The most distinctive residue at this site is a glutamate, the only one the target offers there from a helix. Strands and loops supply everything else. An acid in such a place invites a basic partner, and the binder below begins with two basic side chains beside it. The target is the threonine/serine exporter-like N-terminal domain-containing protein of Clostridium fessum, or perhaps one domain of it.

Target sequence: MDLLIRQMLNIGEAMYYAGAEISRIEETLYRLGKAYGAEHMNVYAITSSILITMEFRGMEAVTQSRRIRRDAMDLSKLNHLYRLCCDCIDSPIPVKL

The starting binder is a minibinder of 86 residues.

Starting binder sequence: MSEALLLIEEAVANLKFVLDEAEKKGVSKKRAKKLEEVIKVAKKMAKKIMKKLEKDDDSDEDKKIIKGLQKELDDFSKRVKKLKAR

The two are predicted to dock like this:
């Protein structure tokens, strides 16, 4: 569970740097979590932070967060990660990254 | 220091920032409820960490850290309830 949430935070950060609106980030991460079997998802994002609460059946809910910095990032790598994650929404694969 | 303590510390720091922004700019009741849920789960995580630390003899400094975080989370709960009440 913790690794999945961490990868979802990575994806949300990449979406932000690719120019996605906050509501689109929230929707995409919500759908991704449901695709991986989450019983309950809560995604709360602002321009500088993403908060995720996630619950699987039979497990206690977990909250994790990421602060989004405006500083230099390799945008080409983040955009590439974003495209890979869009492919996974319809066909989830094991989280290895 | 356990990974769980580091994660909750980061969550509390980010919640402080997010809640400050919500109070400044205002948020809808729907968004305030989402933020309240985040805070409720964080409080449960902090309680679980504290319970685990009470079984460990060498954790006095970690206990102080988590108690401080619990106080911050209690404050956040009061503040988000005010945001909801609009």
């Amino acid at each position: 569970m913790d690794l999945l949430i961490r990868q979802m935070l990575n994806i949300g950060e990449a979406m932000y740097y690719a120019g996605a609106e906050i509501s689109r980030i929230e929707e995409t991460l919500y759908r991704l979590g449901k695709a991986y079997g989450a019983e309950h998802m809560n995604v709360y994002a602002i321009t500088s932070s993403i908060l995720i609460t996630m619950e699987f059946r039979g497990m206690e809910a977990v909250t994790q967060s990421r602060r989004i910095r405006r500083d230099a990032m390799d945008l080409s790598k983040l955009n590439h990660l974003y495209r890979l994650c869009c492919d996974c929404i319809d066909s989830p694969i094991p989280v290895k990254l | 220091m356990s990974e769980a303590l580091l994660l909750i510390e980061e969550a509390v720091a980010n919640l402080k920032f997010v809640l400050d922004e919500a109070e400044k700019k205002g948020v809808s009741k729907k968004r305030a409820k989402k933020l309240e849920e985040v805070i409720k789960v964080a409080k449960k995580m902090a309680k679980k960490i504290m319970k685990k630390l009470e079984k460990d003899d060498d954790s006095d400094e970690d206990k102080k850290i988590i108690k401080g975080l619990q106080k911050e989370l209690d404050d956040f709960s009061k503040r988000v309830k005010k945001l909801k009440a609009r």

The glutamate is target E26, and binder R31 and K34 both formed salt bridges with it. They sit on helix 2, which also met target strand residues H40, N42, Y44 and L51, and reached E60 on a loop. Helix 1 covered Y44, I46 and L51 with binder V18 and F17, and S65 with binder N14. Every binding effect described here is a forecast from computed structures, not a measurement.

Each step is compared with the reference, meaning the best design so far.

### Step 1: V18->K + R31->H + E37->Y

With these three changes the modelled interface deteriorated greatly, and the reference stayed as it was. In the reference, V18 on helix 1 packed against target Y44, I46 and L51. On helix 2, R31 paired with E26, lay against Y44 and bonded through its side chain to the backbone of A45, while E37 hydrogen-bonded to H40 and packed on H40 and N42. The variant gave no pose reliable enough to show new contacts. A likely contributor was the charged lysine, poorly suited to V18's largely nonpolar surroundings, but the three changes were not separated.

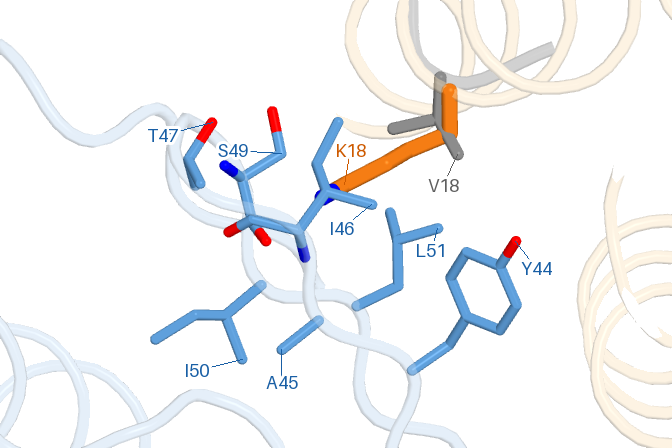
Close-up of V18->K, laid onto the earlier design's pose, with the old side chain gray, the new one orange and target residues, including Y44, I46 and L51, blue. Throughout, dashed lines are the polar contacts of just the one model drawn; some don't hold up in repeat predictions, and the text doesn't count them.

### Step 2: E3->M + A22->F

The modelled interface again deteriorated by a large margin, so neither change was kept. Both positions are on helix 1. E3 had formed a salt bridge with target R6, which methionine, being uncharged, cannot do. A22 had only grazed Y44, and phenylalanine is far bulkier than alanine, so crowding may have played a part. No dependable pose was available to test that.

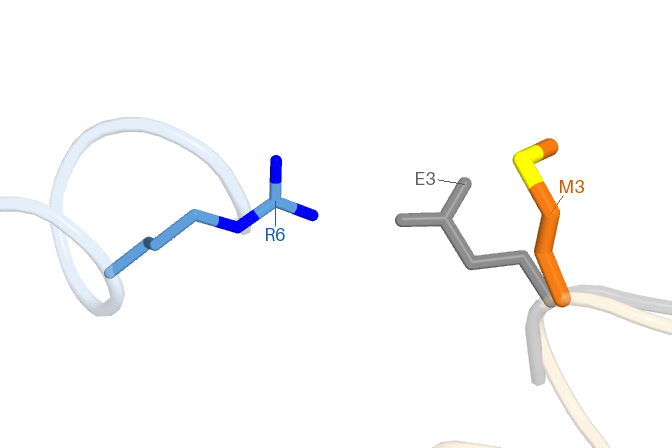
Close-up of E3->M, laid onto the earlier design's pose, with target R6 drawn.

### Step 3: E10->S + V18->N

A large deterioration of the modelled interface followed, and the reference stood. E10 made only slight contact with target S65, whereas V18 packed on Y44, I46 and L51. Asparagine is polar, and probably a poor replacement for valine against that surface. The placement of the variant was too uncertain to read, and E10->S may have contributed.

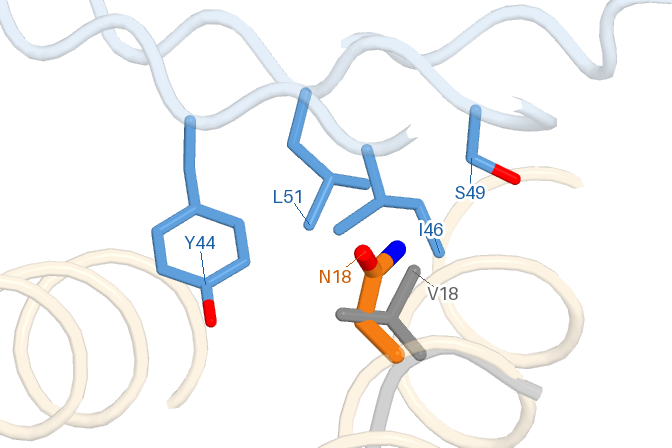
Close-up of V18->N, laid onto the earlier design's pose, with target Y44, I46, S49 and L51 drawn.

### Step 4: N14->I + E21->Q

Here too the modelled interface deteriorated greatly, and the reference was retained. N14, on helix 1, had hydrogen-bonded to target S65 and packed on it, while E21 lay against I46. Isoleucine has no side-chain group able to hydrogen-bond, which probably made it a poor partner for the serine. The variant's own contacts could not be established with confidence.

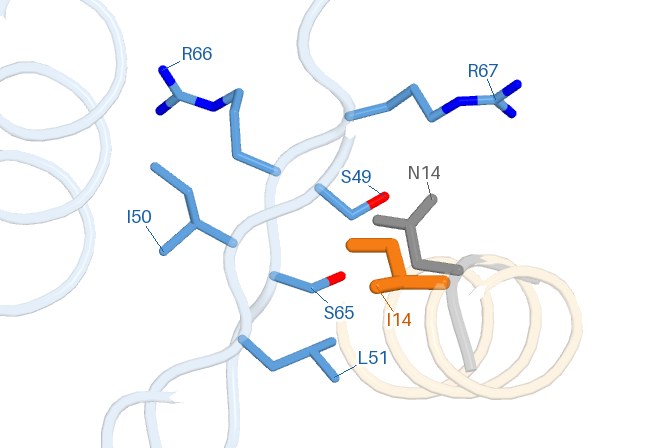
Close-up of N14->I, laid onto the earlier design's pose, with target residues including S49, L51, S65 and R67 drawn.

### Step 5: N14->F + L35->F + E37->H

This trio brought another large deterioration in the modelled interface, and none of it was carried forward. N14 still held its hydrogen bond to S65 in the reference, L35 on helix 2 packed on Y44, and E37 bonded to H40. Phenylalanine at 14, like isoleucine before it, could not replace the hydrogen bond to the serine. That is a plausible part of the loss, though three changes came together and the pose was unreliable.

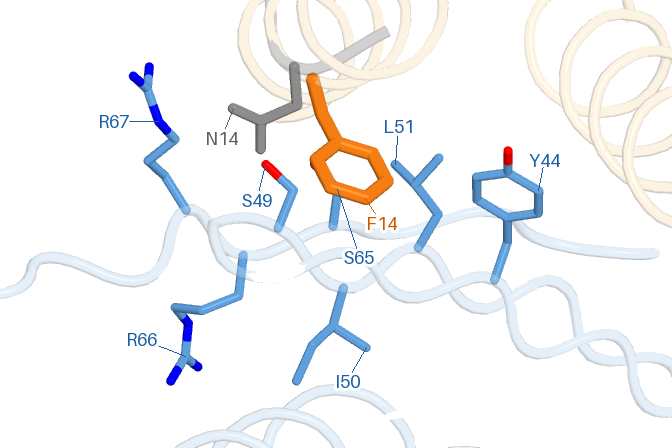
Close-up of N14->F, laid onto the earlier design's pose, with target residues including Y44, L51, S65 and R67 drawn.

### Step 6: E37->N + K51->D

The modelled interface deteriorated, less severely than in the steps before, and the reference held. K51 had no steady contact with the target. E37 did, bonding to H40 and packing on H40 and N42. Asparagine is shorter than glutamate and carries no charge, so it may have served H40 less well, but no trustworthy new contacts were available to confirm this.

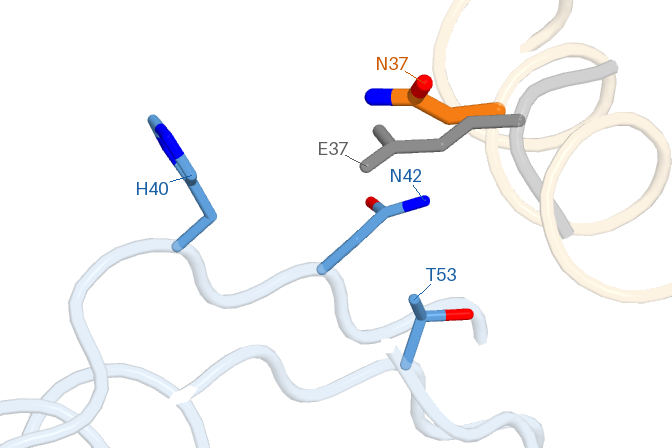
Close-up of E37->N, with target H40, N42 and T53 drawn.

### Step 7: E10->L + M45->H

Once more the modelled interface deteriorated greatly, leaving the reference in place. E10 had only brushed S65. M45, on helix 2, had packed on target V62 and T63. With no settled pose for the variant, the contacts do not explain the size of the loss or divide it between the two changes.

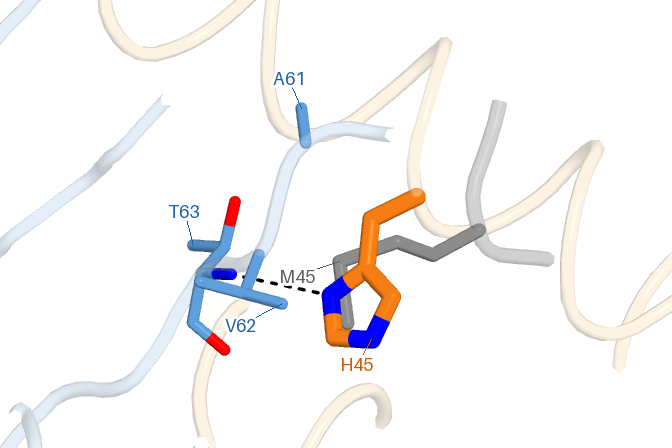
Close-up of M45->H, with target A61, V62 and T63 drawn.

### Step 8: F17->L + M45->Q

The modelled interface improved, and both changes entered the reference. Q45 kept M45's packing on V62 and T63 and added a side-chain hydrogen bond to the backbone of T63, something its polar amide makes possible. F17 had packed on I46, S48 and R67, while L17 made only light contact with S49 and R67. Nearby, N14 now packed on S49 and R67 as well, and L15 on L51. The new hydrogen bond may have helped, but the two changes were not tested apart.

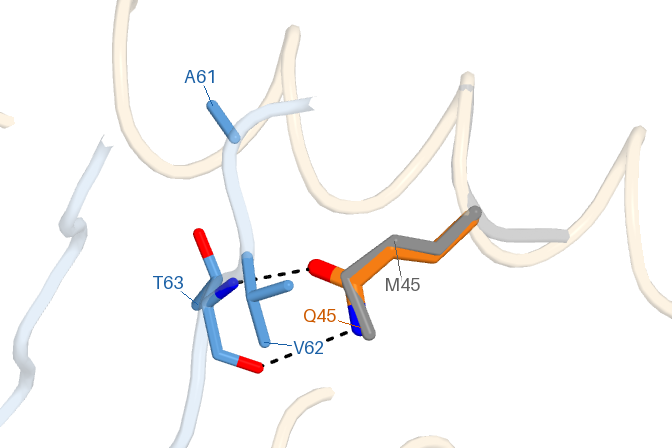
Close-up of M45->Q, with target A61, V62 and T63 drawn.

### Step 9: E3->A + E10->P

The modelled interface deteriorated greatly against the new reference, which was therefore kept. E3 had its salt bridge with R6, and E10 lightly touched S65, R66 and R67. Proline commonly disrupts helices, and position 10 lies within helix 1, so damage to the helix is a reasonable inference. No confident contacts emerged for the variant.

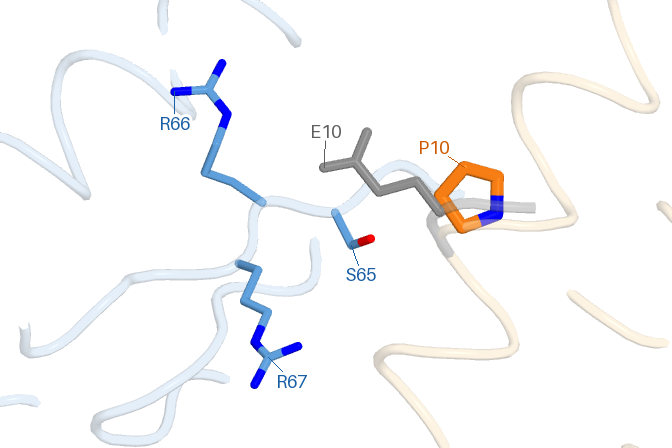
Close-up of E10->P, with target S65, R66 and R67 drawn.

### Step 10: E3->N + N14->D + V18->A

Together these changes improved the modelled interface, and all three were carried forward. D14 kept the hydrogen bond to S65, gained one to S49, packed on L51 and formed a salt bridge with R67. Its negative charge suits that arginine, a likely benefit. A18 still packed on Y44 and I46 but no longer on L51, and N3 lost the salt bridge with R6. The backbone of E10 now hydrogen-bonded to S65. On helix 2, some contacts of K34 and E37 with N42, and of V41 with T63, disappeared. The gain belongs to the set, not to any one member.

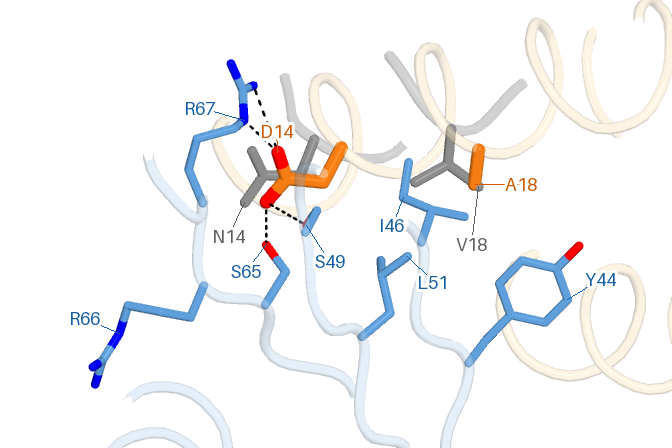
Close-up of N14->D and V18->A, with target residues including Y44, I46, S49, S65 and R67 drawn.

### Step 11: V38->I + I39->V

The modelled interface stayed about the same, and the reference was left unchanged. On helix 2, V38 had packed on L51 alone, while the larger I38 reached N42, Y44 and L51. K34 regained its packing on N42, and E37 its hydrogen bond there. I39 had no steady target contact, and neither did V39. Why the added contacts brought no overall gain is not clear from the contacts themselves.

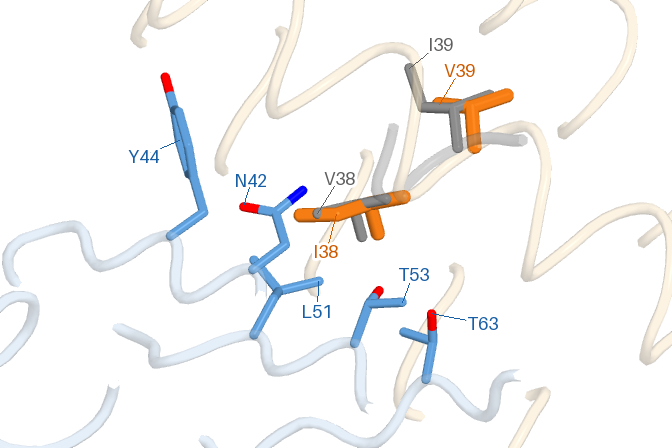
Close-up of V38->I and I39->V, with target residues including N42, Y44 and L51 drawn.

### Step 12: V38->I + A42->Q

The modelled interface improved, and both changes joined the reference. I38 made the same wider contact with N42, Y44 and L51 as in the previous step. A42 had hardly met T63, whereas Q42 packed on it and hydrogen-bonded to it. Since V38->I had also been present in the step without a gain, the polar glutamine is the likelier source of the benefit, though its partner change differed. Some contacts were lost: L7 with Q64, Q45 with the backbone of T63, and the packing of K48 on E60.

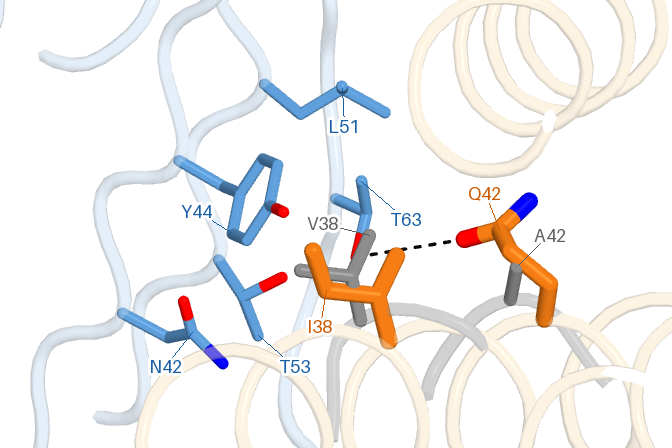
Close-up of V38->I and A42->Q, with target residues including N42, Y44, L51 and T63 drawn.

### Step 13: D14->L + R31->K + K34->S

The modelled interface deteriorated greatly, and the reference survived. L14 still packed on S49, L51, S65, R66 and R67, but the hydrogen bonds and the salt bridge with R67 were gone, as expected for an uncharged, nonpolar side chain. K31 kept the salt bridge with E26 and the packing on Y44, yet lost the bond to the backbone of A45. S34 retained only a hydrogen bond to N42, and E37 lost its contacts with H40. Their separate costs are unknown.

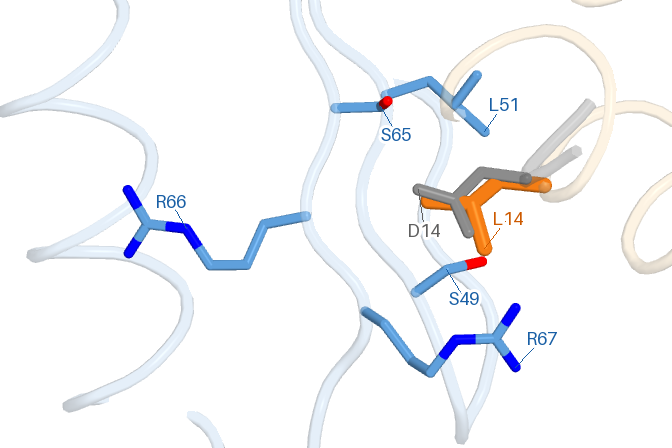
Close-up of D14->L, with target S49, L51, S65, R66 and R67 drawn.

### Step 14: L17->Q + L35->W

A large deterioration in the modelled interface ruled out this pair. L17 had packed on R67, and L35 on Y44. Tryptophan is much larger than leucine and may not have fitted at 35, where phenylalanine had also been part of a failed set. The pose was too unsure to settle the matter.

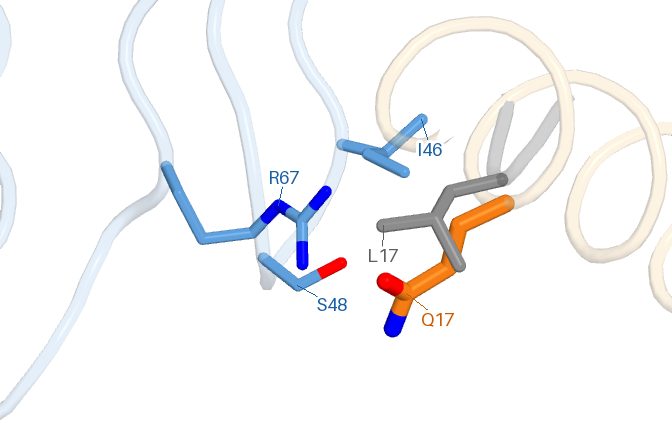
Close-up of L17->Q, laid onto the earlier design's pose, with target I46, S48 and R67 drawn.

### Step 15: E10->V + A18->L

The modelled interface deteriorated greatly, so the reference remained. A18 had packed on Y44 and I46, and the backbone of E10 had bonded to S65. Leucine is nonpolar like alanine but bulkier, so lack of room at 18 is a possible reason. No firm contacts were available for the variant.

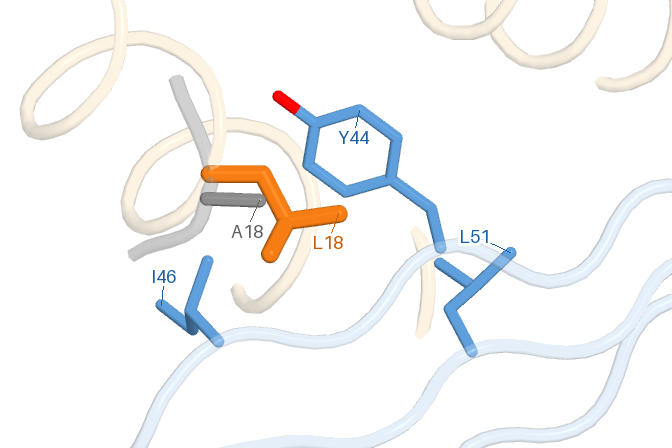
Close-up of A18->L, with target Y44, I46 and L51 drawn.

### Step 16: A18->K + E37->K

Two lysines left the modelled interface greatly deteriorated, and neither was kept. A18 had lain against Y44 and I46, while E37 had hydrogen-bonded to H40 and N42 and packed on both. Lysine at 18 again set a charge against a largely nonpolar surface, a probable liability. The variant had no reliable pose.

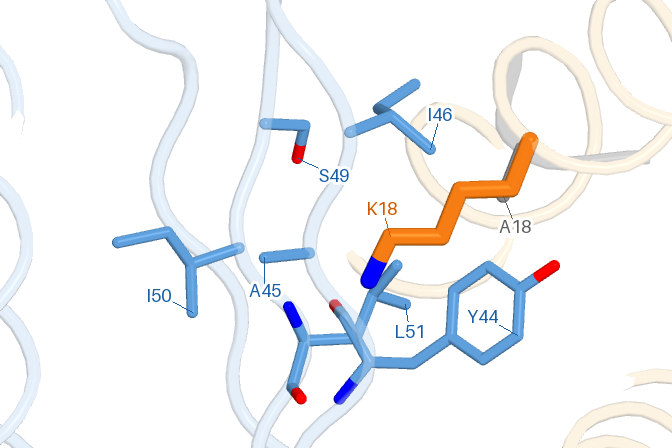
Close-up of A18->K, laid onto the earlier design's pose, with target residues including Y44, I46 and L51 drawn.

### Step 17: E21->Q + E37->K

The modelled interface deteriorated plainly, though not greatly, and the reference was unchanged. Q21 still packed on I46, as E21 had. K37 only skimmed N42 and lost every contact with H40, while I38 lost its packing on N42. Reversing the charge at 37 probably mattered, since position 21 kept its contact.

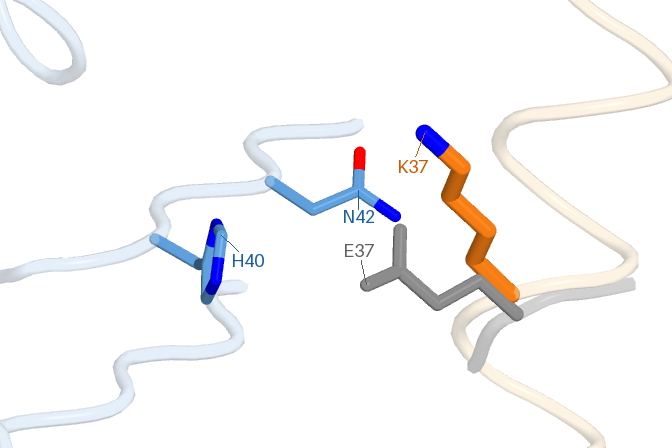
Close-up of E37->K, with target H40 and N42 drawn.

### Step 18: L7->Y + A11->Y + E37->T

This set also made the modelled interface deteriorate, and it was set aside. Y11 gained much, packing on L51, I52, T53, T63, Q64 and S65 and hydrogen-bonding to T53, where A11 had made only slight contact. Y7 touched Q64 as lightly as L7 had. T37, short and uncharged, lost the hydrogen bonds to H40 and N42, which may have outweighed the gains. I38 also lost L51, and V41 lost A61, while Q45 gained a bond to the backbone of A61.

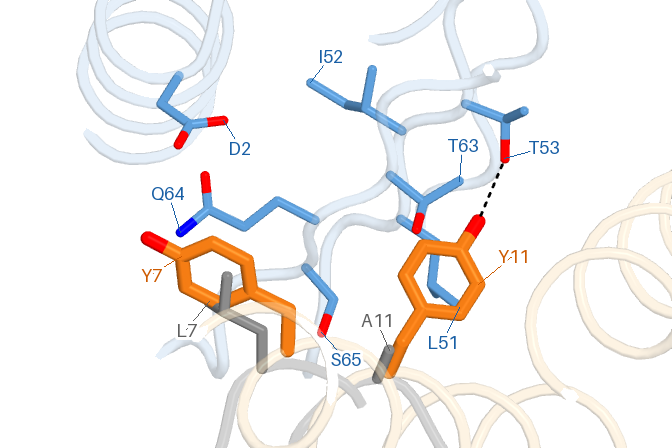
Close-up of A11->Y and L7->Y, with target residues including L51, T53, T63, Q64 and S65 drawn.

### Step 19: E21->F + K48->H

The modelled interface deteriorated, and the reference was kept. F21 packed on I46, just as E21 had. K48, on helix 2, had formed a salt bridge with E60, but H48 had no steady contact. Histidine is much less reliably charged than lysine, which may explain the lost pairing, though not necessarily the whole outcome.

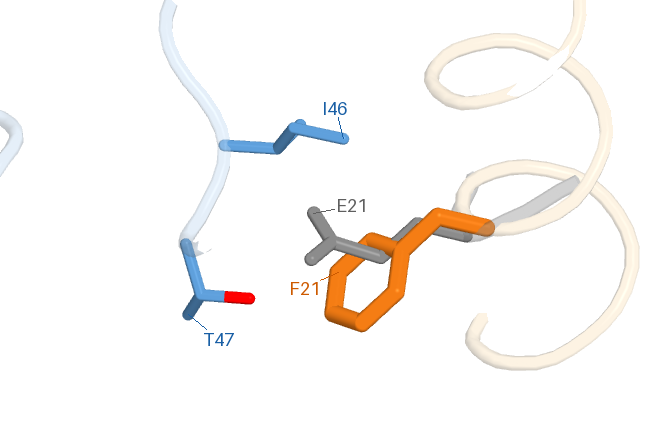
Close-up of E21->F, with target I46 and T47 drawn.

### The best design

The best design was the reference set in step 12. It carries E3->N, N14->D, F17->L, V18->A, V38->I, A42->Q and M45->Q, and its modelled interface was greatly improved over the starting binder's.

Best binder sequence: MSNALLLIEEAVADLKLALDEAEKKGVSKKRAKKLEEIIKVQKKQAKKIMKKLEKDDDSDEDKKIIKGLQKELDDFSKRVKKLKAR

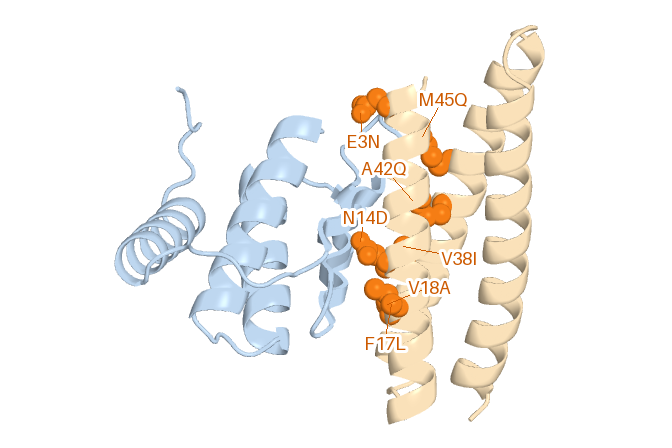
The whole final complex, with the target pale blue, the binder pale orange and the side chains that differ from the start shown as orange spheres.

### What this target wants from a binder

On helix 1, the predictions favor an acid at 14, facing S49, S65 and R67. Isoleucine, phenylalanine and leucine there all belonged to sets that deteriorated greatly. Position 18, against Y44 and I46, favors a small nonpolar side chain: alanine was in an improving set, while lysine, asparagine and leucine were in failing ones. Glutamate at 10 is best left alone, since serine, leucine, proline and valine all came with large losses, each beside another change. The salt bridge from position 3 to R6 appears dispensable, as a set that gave it up still improved.

On helix 2, the predictions favor keeping R31 for E26, Y44 and the backbone of A45, K34 for N42 and V43, and L35 for Y44, although every test of these came in combination. Position 37 calls for glutamate beside H40 and N42: tyrosine, histidine, asparagine, lysine and threonine all accompanied a deterioration. Isoleucine at 38 widens nonpolar contact, glutamine at 42 suits T63, and K48 suits E60. Glutamine at 45 was in an improving set, histidine in a failing one.

What to avoid, then, is charge or bulk at 18, purely nonpolar side chains at 14, and loss of the acid at 37. Added contact alone is no guarantee, as the tyrosine at 11 showed.